A lone tryptophan sits in a loop of this binding site, among helices rich in aspartate and glutamate that also carry a few arginines. The target is a PucR C-terminal helix-turn-helix domain-containing protein from Actinomycetes, and the binder is an antibody Fv.

Target sequence: MVAGPVVSDLLAATRSAGAAAAGLKACTAWPDAPRPVLADDLLPERAMAGDPAAREQLVEEIYRPLEEAGSALLETLSVYLEQASSLEGAARMLFVHPNTVRYRLRRVTDVTGWSPSDVRSAFTLRIALILGRLADANILP

Starting design: VH: QVQLQESGPGLVKPSETLSLTCTVSGFSVSSDLWHWVRQAPGKGLEWLGVILPDGDTLYNTPFTSRLTISVDTSKNQFSLKLSSVTAADTAVYYCARDYRGRLDHWGQGTLVTVSS VL: EIVLTQSPDFQSVTPKEKVTITCRASQSVGRLLHWYQQKPDQSPKLLIKHAKRLESGIPSRFSGSGSGTDFTLTINSLEAEDAATYYCQQSFGPIRTFGQGTKLEIK

Backbone model:
Amino acid sequence: MVAGPVVSDLLAATRSAGAAAAGLKACTAWPDAPRPVLADDLLPERAMAGDPAAREQLVEEIYRPLEEAGSALLETLSVYLEQASSLEGAARMLFVHPNTVRYRLRRVTDVTGWSPSDVRSAFTLRIALILGRLADANILP
Amino acid sequence: QVQLQESGPGLVKPSETLSLTCTVSGFSVSSDLWHWVRQAPGKGLEWLGVILPDGDTLYNTPFTSRLTISVDTSKNQFSLKLSSVTAADTAVYYCARDYRGRLDHWGQGTLVTVSS
Amino acid sequence: EIVLTQSPDFQSVTPKEKVTITCRASQSVGRLLHWYQQKPDQSPKLLIKHAKRLESGIPSRFSGSGSGTDFTLTINSLEAEDAATYYCQQSFGPIRTFGQGTKLEIK
């Protein structure tokens, strides 16, 4: 079961019901998802299933805020995820101390609310990076 | 459905420690960021601090020496302790959930009065 | 510390009018600026996140605009239930700050 936020008027319910409906379609792509699962927890699957609201949310609520926060957060997150979520691996690739990587990844959590150290969140962050880059290249469908 | 409820004494004596607990239901306290915000009577909102999923905390600068935020995962709660209180600490205290970058759920608030 | 200054402090408004509230940051906060509504004796409620993105469940008459230092909350046909205090809040810095609030009352 996918649960959307509780709403109090017709327009709000429509938007909430839309997110919940898209989540129901996307649930099949994650059979071991928790029950209940929130529609926001299915953002990657919703985006891949063609939900434009999910793609926009990933770009506008994750990618753009990280880009605007500066201090190499996007680069550090990207390298960290490519290095199998290894602090030492990312530090070596970026030529910084592991504590610098740790600090920047904490900033990612502060800015977006998605922790790179959580496996599911890391997947969501990875998809957001990809979609953001596609949006920057004007390729996003 | 996520619900947050503040609890604790409504009256605290000056120089003592204000202690509040936020009970979370409908979601695990270990999954998100949890905030404390206060509002003095007739005044605006004042952010106090946050606890992150890894247990690290960040406090608003005036409170760094007096404020402790902690989590009790076994009770699905997080807590506020503010030491050495004065009348200036009289306020409604709110707990709030930060879910994916938003303060989308707030407790109902509890008034704490600092008075002799 | 990043200071947020709202304008006006108070506004008396008529239903169905367009209402505009501004928030100015002392330094750029990018799009990390959020709007909350607080009705009397109630907890704050998130309206708009990231300057422009309407929170799920919020009526479409609410909108936000701006980036950097200048931000606007607009209510496009005020309803009586919109009488409340509105706060902006930034999350760009590690220390969060709120604006002083804008109170809307119905004439």

All structures and outcomes here come from computation, and only experiments could confirm them. Numbering is sequential along each chain and follows no antibody scheme. Each variant is ranked against the baseline, the best design so far.

## Trial 1

What does heavy-chain R100G do in CDR-H3?

Result: The modelled interface deteriorates, and the baseline stays. The arginine forms a salt bridge with target D41, lies against the loop tryptophan W114 and hydrogen-bonds to target S121. Glycine has no side chain for these jobs, a likely explanation, although the variant cannot be placed reliably.

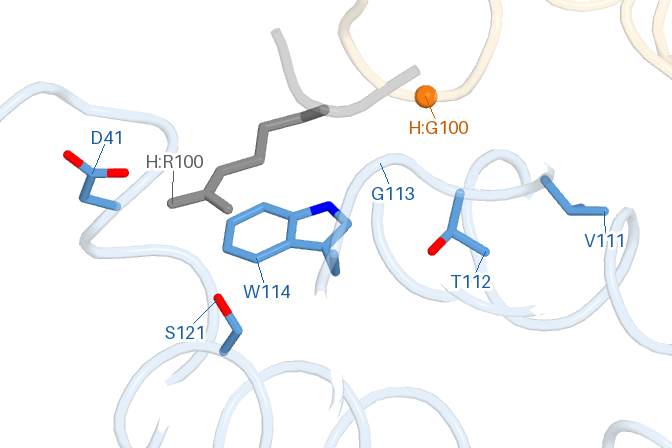
Heavy-chain R100G is overlaid on the baseline pose near target D41, W114 and S121, with the old side chain gray, the new residue orange and target residues blue. Dashes in these pictures mark polar contacts in a single prediction; the text counts only contacts that most of the models share.

## Trial 2

How does heavy-chain Y99L, next door, fare?

Result: A weaker binder is expected, so tyrosine stays. Y99 rests against target D40 and hydrogen-bonds to target D41. The variant's pose is uncertain, but leucine's lack of a polar group plausibly matters beside these acids.

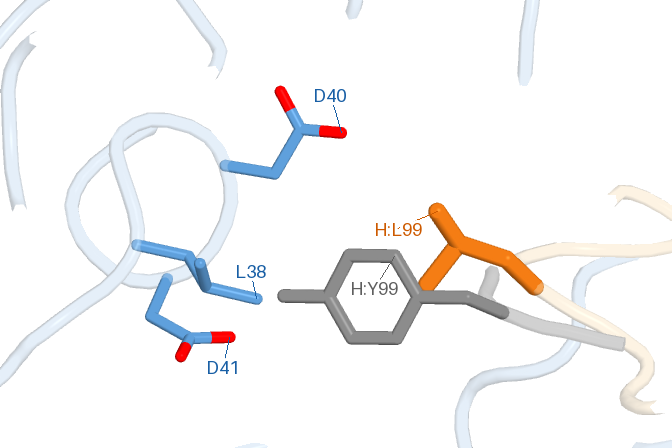
Heavy-chain Y99L is shown with target L38, D40 and D41.

## Trial 3

What follows from light-chain H50L + R53K in CDR-L2?

Result: The modelled interface deteriorates, and neither mutation is kept. In the baseline, H50 touches target E61 and P65, while R53 forms salt bridges with target E56 and E61. Lysine keeps the charge but offers fewer hydrogen-bond donors. With paired mutations and no dependable pose, the cause remains open.

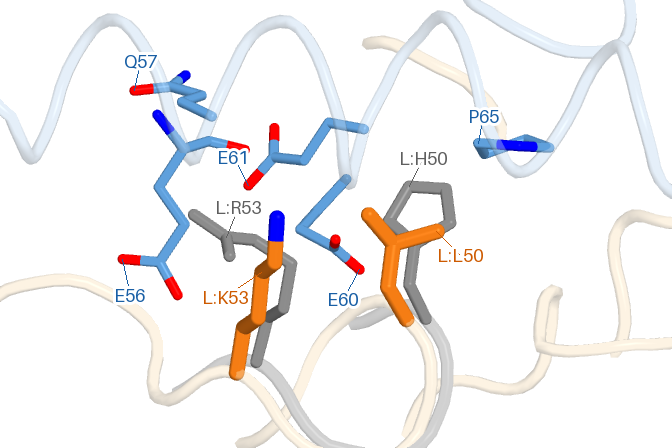
Light-chain H50L + R53K is overlaid on the baseline pose beside target E56, E61 and P65.

## Trial 4

What happens with heavy-chain L58D + light-chain G30A?

Result: The modelled interface improves greatly, and both mutations enter the baseline. In CDR-H2, L58 only grazes target R106, whereas D58 forms a salt bridge with it, despite the nearby negative charge of target D110. In CDR-L1, A30 settles against target E68, which glycine hardly reaches. Heavy-chain R100 loses its hydrogen bond to target S121. Charge pairing and closer packing may both help, but their shares cannot be separated.

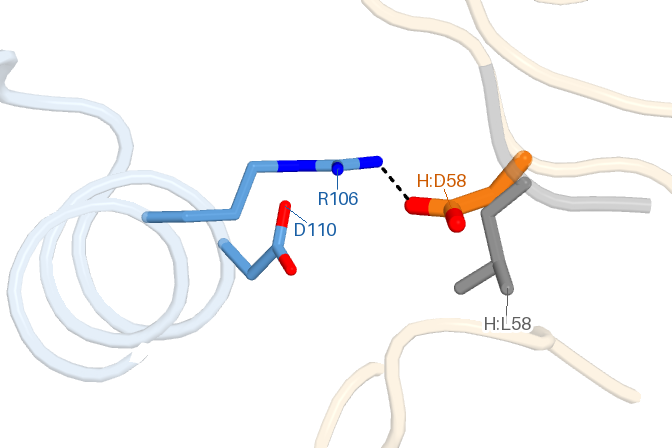
Heavy-chain L58D is shown with target R106 and D110.

## Trial 5

Does light-chain F92L in CDR-L3 make a difference?

Result: Predicted binding is about the same, and phenylalanine stays. Both residues touch target A69 and hydrogen-bond through their backbone to target R107, suggesting that these contacts do not require an aromatic ring.

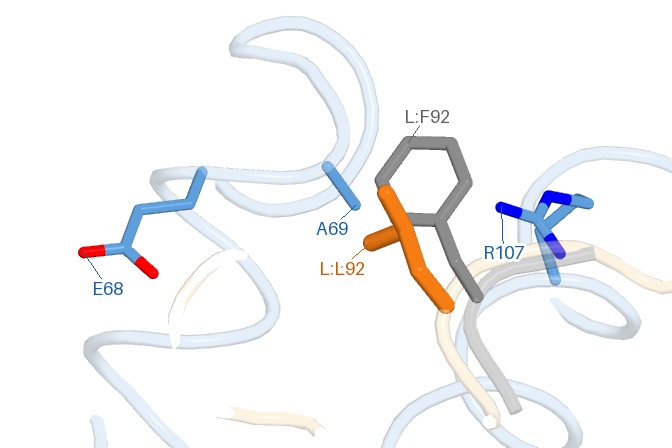
Light-chain F92L appears beside target E68, A69 and R107.

## Trial 6

What is the effect of heavy-chain L52W in CDR-H2?

Result: The modelled interface holds roughly level, so the baseline stands. Leucine contacts target R106, and tryptophan also reaches target T109 and D110. Among other rearrangements, heavy-chain D54 replaces D58 as a salt-bridge partner of target R106, and heavy-chain Y99 loses its packing against target D40. Gains and losses may cancel.

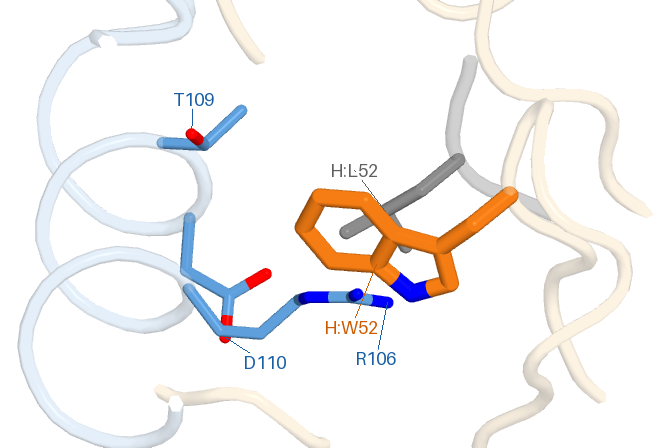
Heavy-chain L52W is drawn with target R106, T109 and D110.

## Trial 7

How does heavy-chain R100Y compare?

Result: This variant is expected to be a much weaker binder and is dropped. The baseline arginine pairs with target D41, hydrogen-bonds to the backbone of target G113 and leans on target W114. Tyrosine yields no trustworthy pose; its neutral ring presumably cannot substitute for that mix of charge and shape.

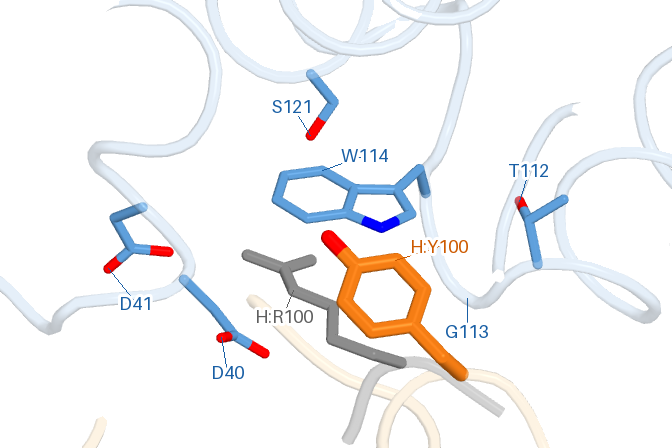
Heavy-chain R100Y is overlaid on the baseline pose near target D41, G113 and W114.

## Trial 8

What comes of heavy-chain L33S + G101T?

Result: A stronger binder is expected, and both mutations carry forward. In CDR-H1, L33 brushes target T109 and D110, while serine makes no lasting contact. In CDR-H3, threonine packs against target T112, which glycine only skims. Elsewhere, heavy-chain L52 loses contact with target R106, and light-chain R96 loses its hydrogen bond to the backbone of target D110. Threonine may fill a small gap, but neither mutation is tested alone.

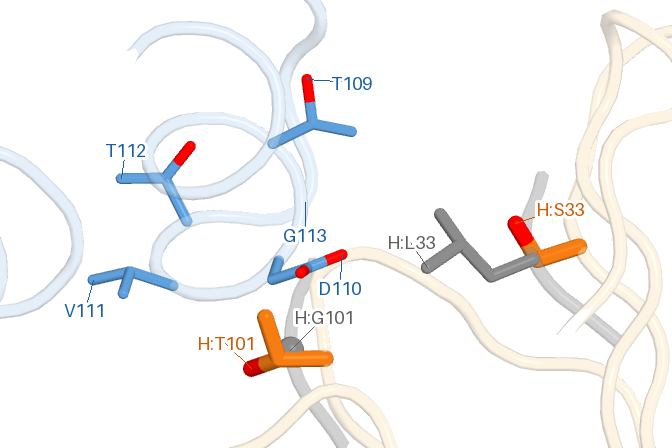
Heavy-chain L33S + G101T is shown along target T109 through G113.

## Trial 9

What does light-chain S91N change in CDR-L3?

Result: Expected binding is essentially unchanged, and serine is retained. Either residue makes only glancing contact with target D110. The variant loses heavy-chain F27's contact with target L38 and light-chain K49's salt bridge to target E61, apparently at little cost.

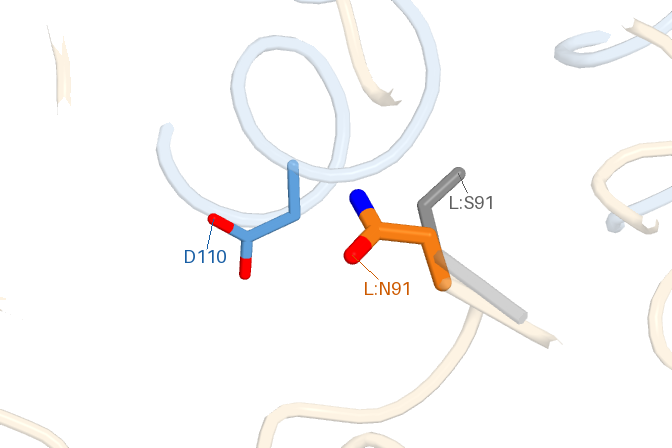
Light-chain S91N appears beside target D110.

## Trial 10

How does heavy-chain R100K + light-chain R53G fare?

Result: The modelled interface deteriorates, so both arginines stay. K100 touches target G113 and W114 but lacks arginine's salt bridge to target D41 and its hydrogen bond to the target backbone. G53 gives up salt bridges to target E56 and E61. Lost charge pairing at either position could be responsible.

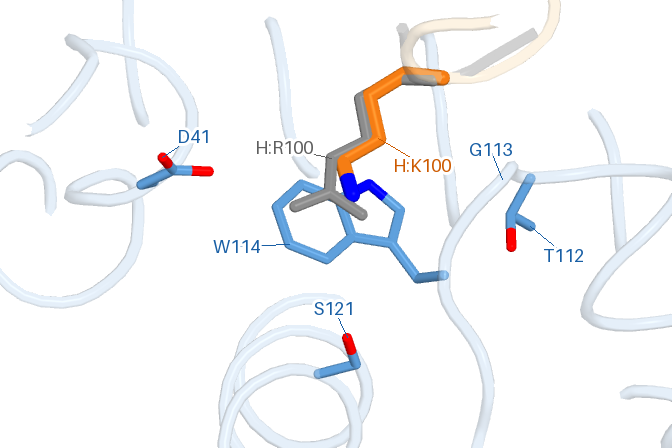
Heavy-chain R100K is drawn with target D41, G113 and W114.

## Trial 11

What follows from heavy-chain Y99V + R100E?

Result: A far weaker binder is expected, and the baseline is unchanged. The original pair engages target L38, D40, D41, G113 and W114, whereas the variant has no reliable placement. Valine lacks tyrosine's hydroxyl, and glutamate would probably repel target D41, so both could contribute.

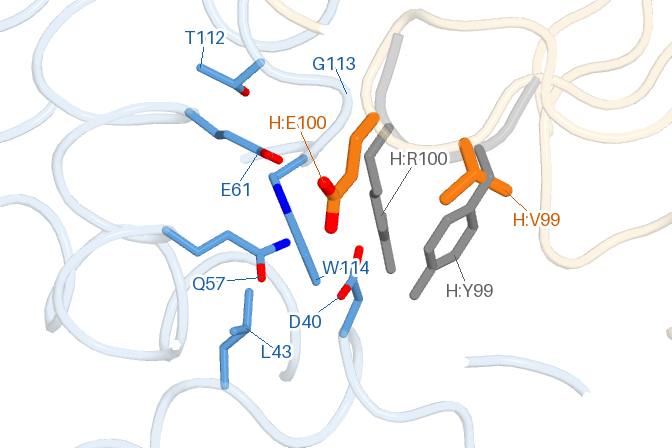
Heavy-chain Y99V + R100E is overlaid on the baseline pose near target D40, E61 and W114.

## Trial 12

What does light-chain L32V do in CDR-L1?

Result: The modelled interface improves, and valine joins the baseline. Leucine touches target V111; valine instead meets target P65 as the pose shifts. Light-chain A30 also reaches target P65, light-chain S28 hydrogen-bonds to target E68, and heavy-chain L52 regains target R106, though heavy-chain R102 loses its salt bridge to target E61. The shorter side chain may let the antibody seat better.

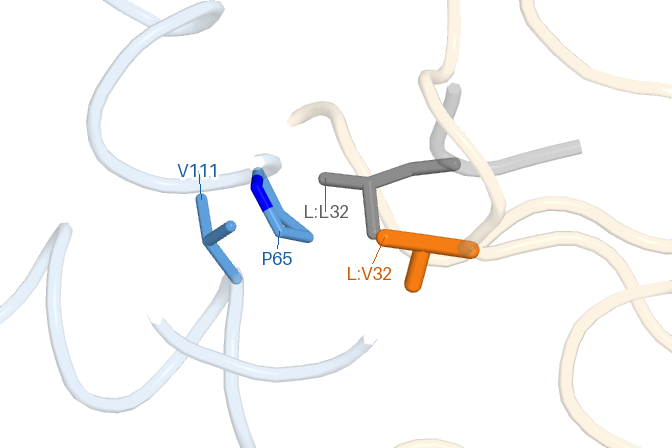
Light-chain L32V is shown with target P65 and V111.

## Trial 13

What happens with heavy-chain T101H + light-chain F92T?

Result: The modelled interface deteriorates sharply, and the pair is dropped. Where T101 touches target T112, histidine packs along target D110 through G113 and hydrogen-bonds to their backbone. T92 keeps its backbone bond to target R107 but loses phenylalanine's packing against target P65, E68, A69 and V111. The pose also shifts. Lost hydrophobic packing or crowding by histidine may outweigh the added hydrogen bonds.

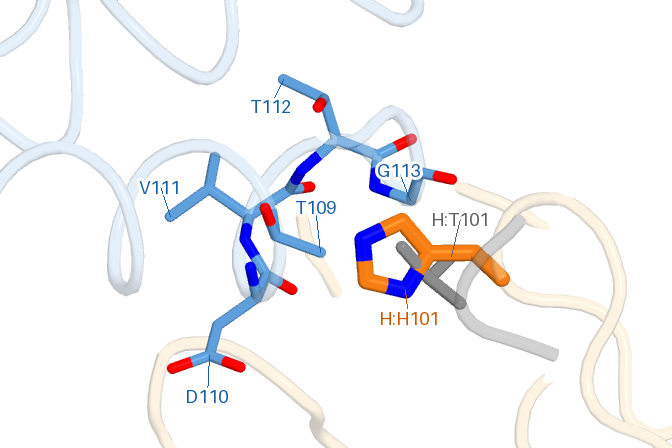
Heavy-chain T101H appears along target T109 through G113.

## Trial 14

How does heavy-chain R100W + light-chain R53K compare?

Result: The variant is expected to be a much weaker binder, and neither mutation is kept. In a shifted pose, W100 still touches target W114 but loses arginine's bonds to target D41 and G113. R53 pairs with target D40 and E61 in this baseline; lysine keeps only the latter bridge and hydrogen-bonds to target Q57. The missing salt bridges are a plausible cause, though neither mutation is isolated.

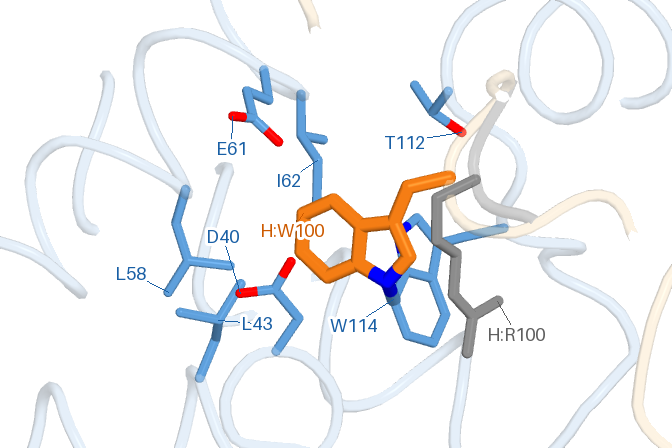
Heavy-chain R100W is drawn with target D40, E61, T112 and W114.

## What the target favors

The best design carries heavy-chain L33S + L58D + G101T and light-chain G30A + L32V. It is expected to be a much stronger binder than the start.

Final design: VH: QVQLQESGPGLVKPSETLSLTCTVSGFSVSSDSWHWVRQAPGKGLEWLGVILPDGDTDYNTPFTSRLTISVDTSKNQFSLKLSSVTAADTAVYYCARDYRTRLDHWGQGTLVTVSS VL: EIVLTQSPDFQSVTPKEKVTITCRASQSVARVLHWYQQKPDQSPKLLIKHAKRLESGIPSRFSGSGSGTDFTLTINSLEAEDAATYYCQQSFGPIRTFGQGTKLEIK

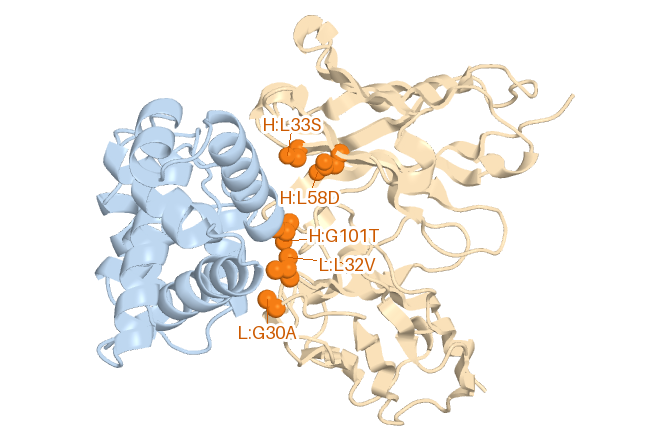
The final complex shows the target in pale blue and the binder in pale orange, with side chains that differ from the start as orange spheres.

The predictions favor a CDR-H3 that combines polar bonds with packing: heavy-chain R100 against target D41 and W114, and heavy-chain Y99 against target D40 and D41. Every variant replacing either ranks lower. They also favor matching charge locally, with light-chain R53 facing target acids and heavy-chain D58 facing target R106, although both are tested only in paired mutations. Light-chain R31 and R96 and heavy-chain D56 and R102 add modelled salt bridges but are never varied.

Around these charges, the favored designs have compact side chains: valine at light-chain 32 and, on evidence from pairs, alanine at light-chain 30 and threonine at heavy-chain 101. Light-chain 92 appears to suit a sizeable hydrophobic residue, while extra bulk at heavy-chain 52 brings no predicted gain. The predictions argue against removing the tested arginines, assuming lysine can stand in for them, or judging a mutation by its added contacts alone.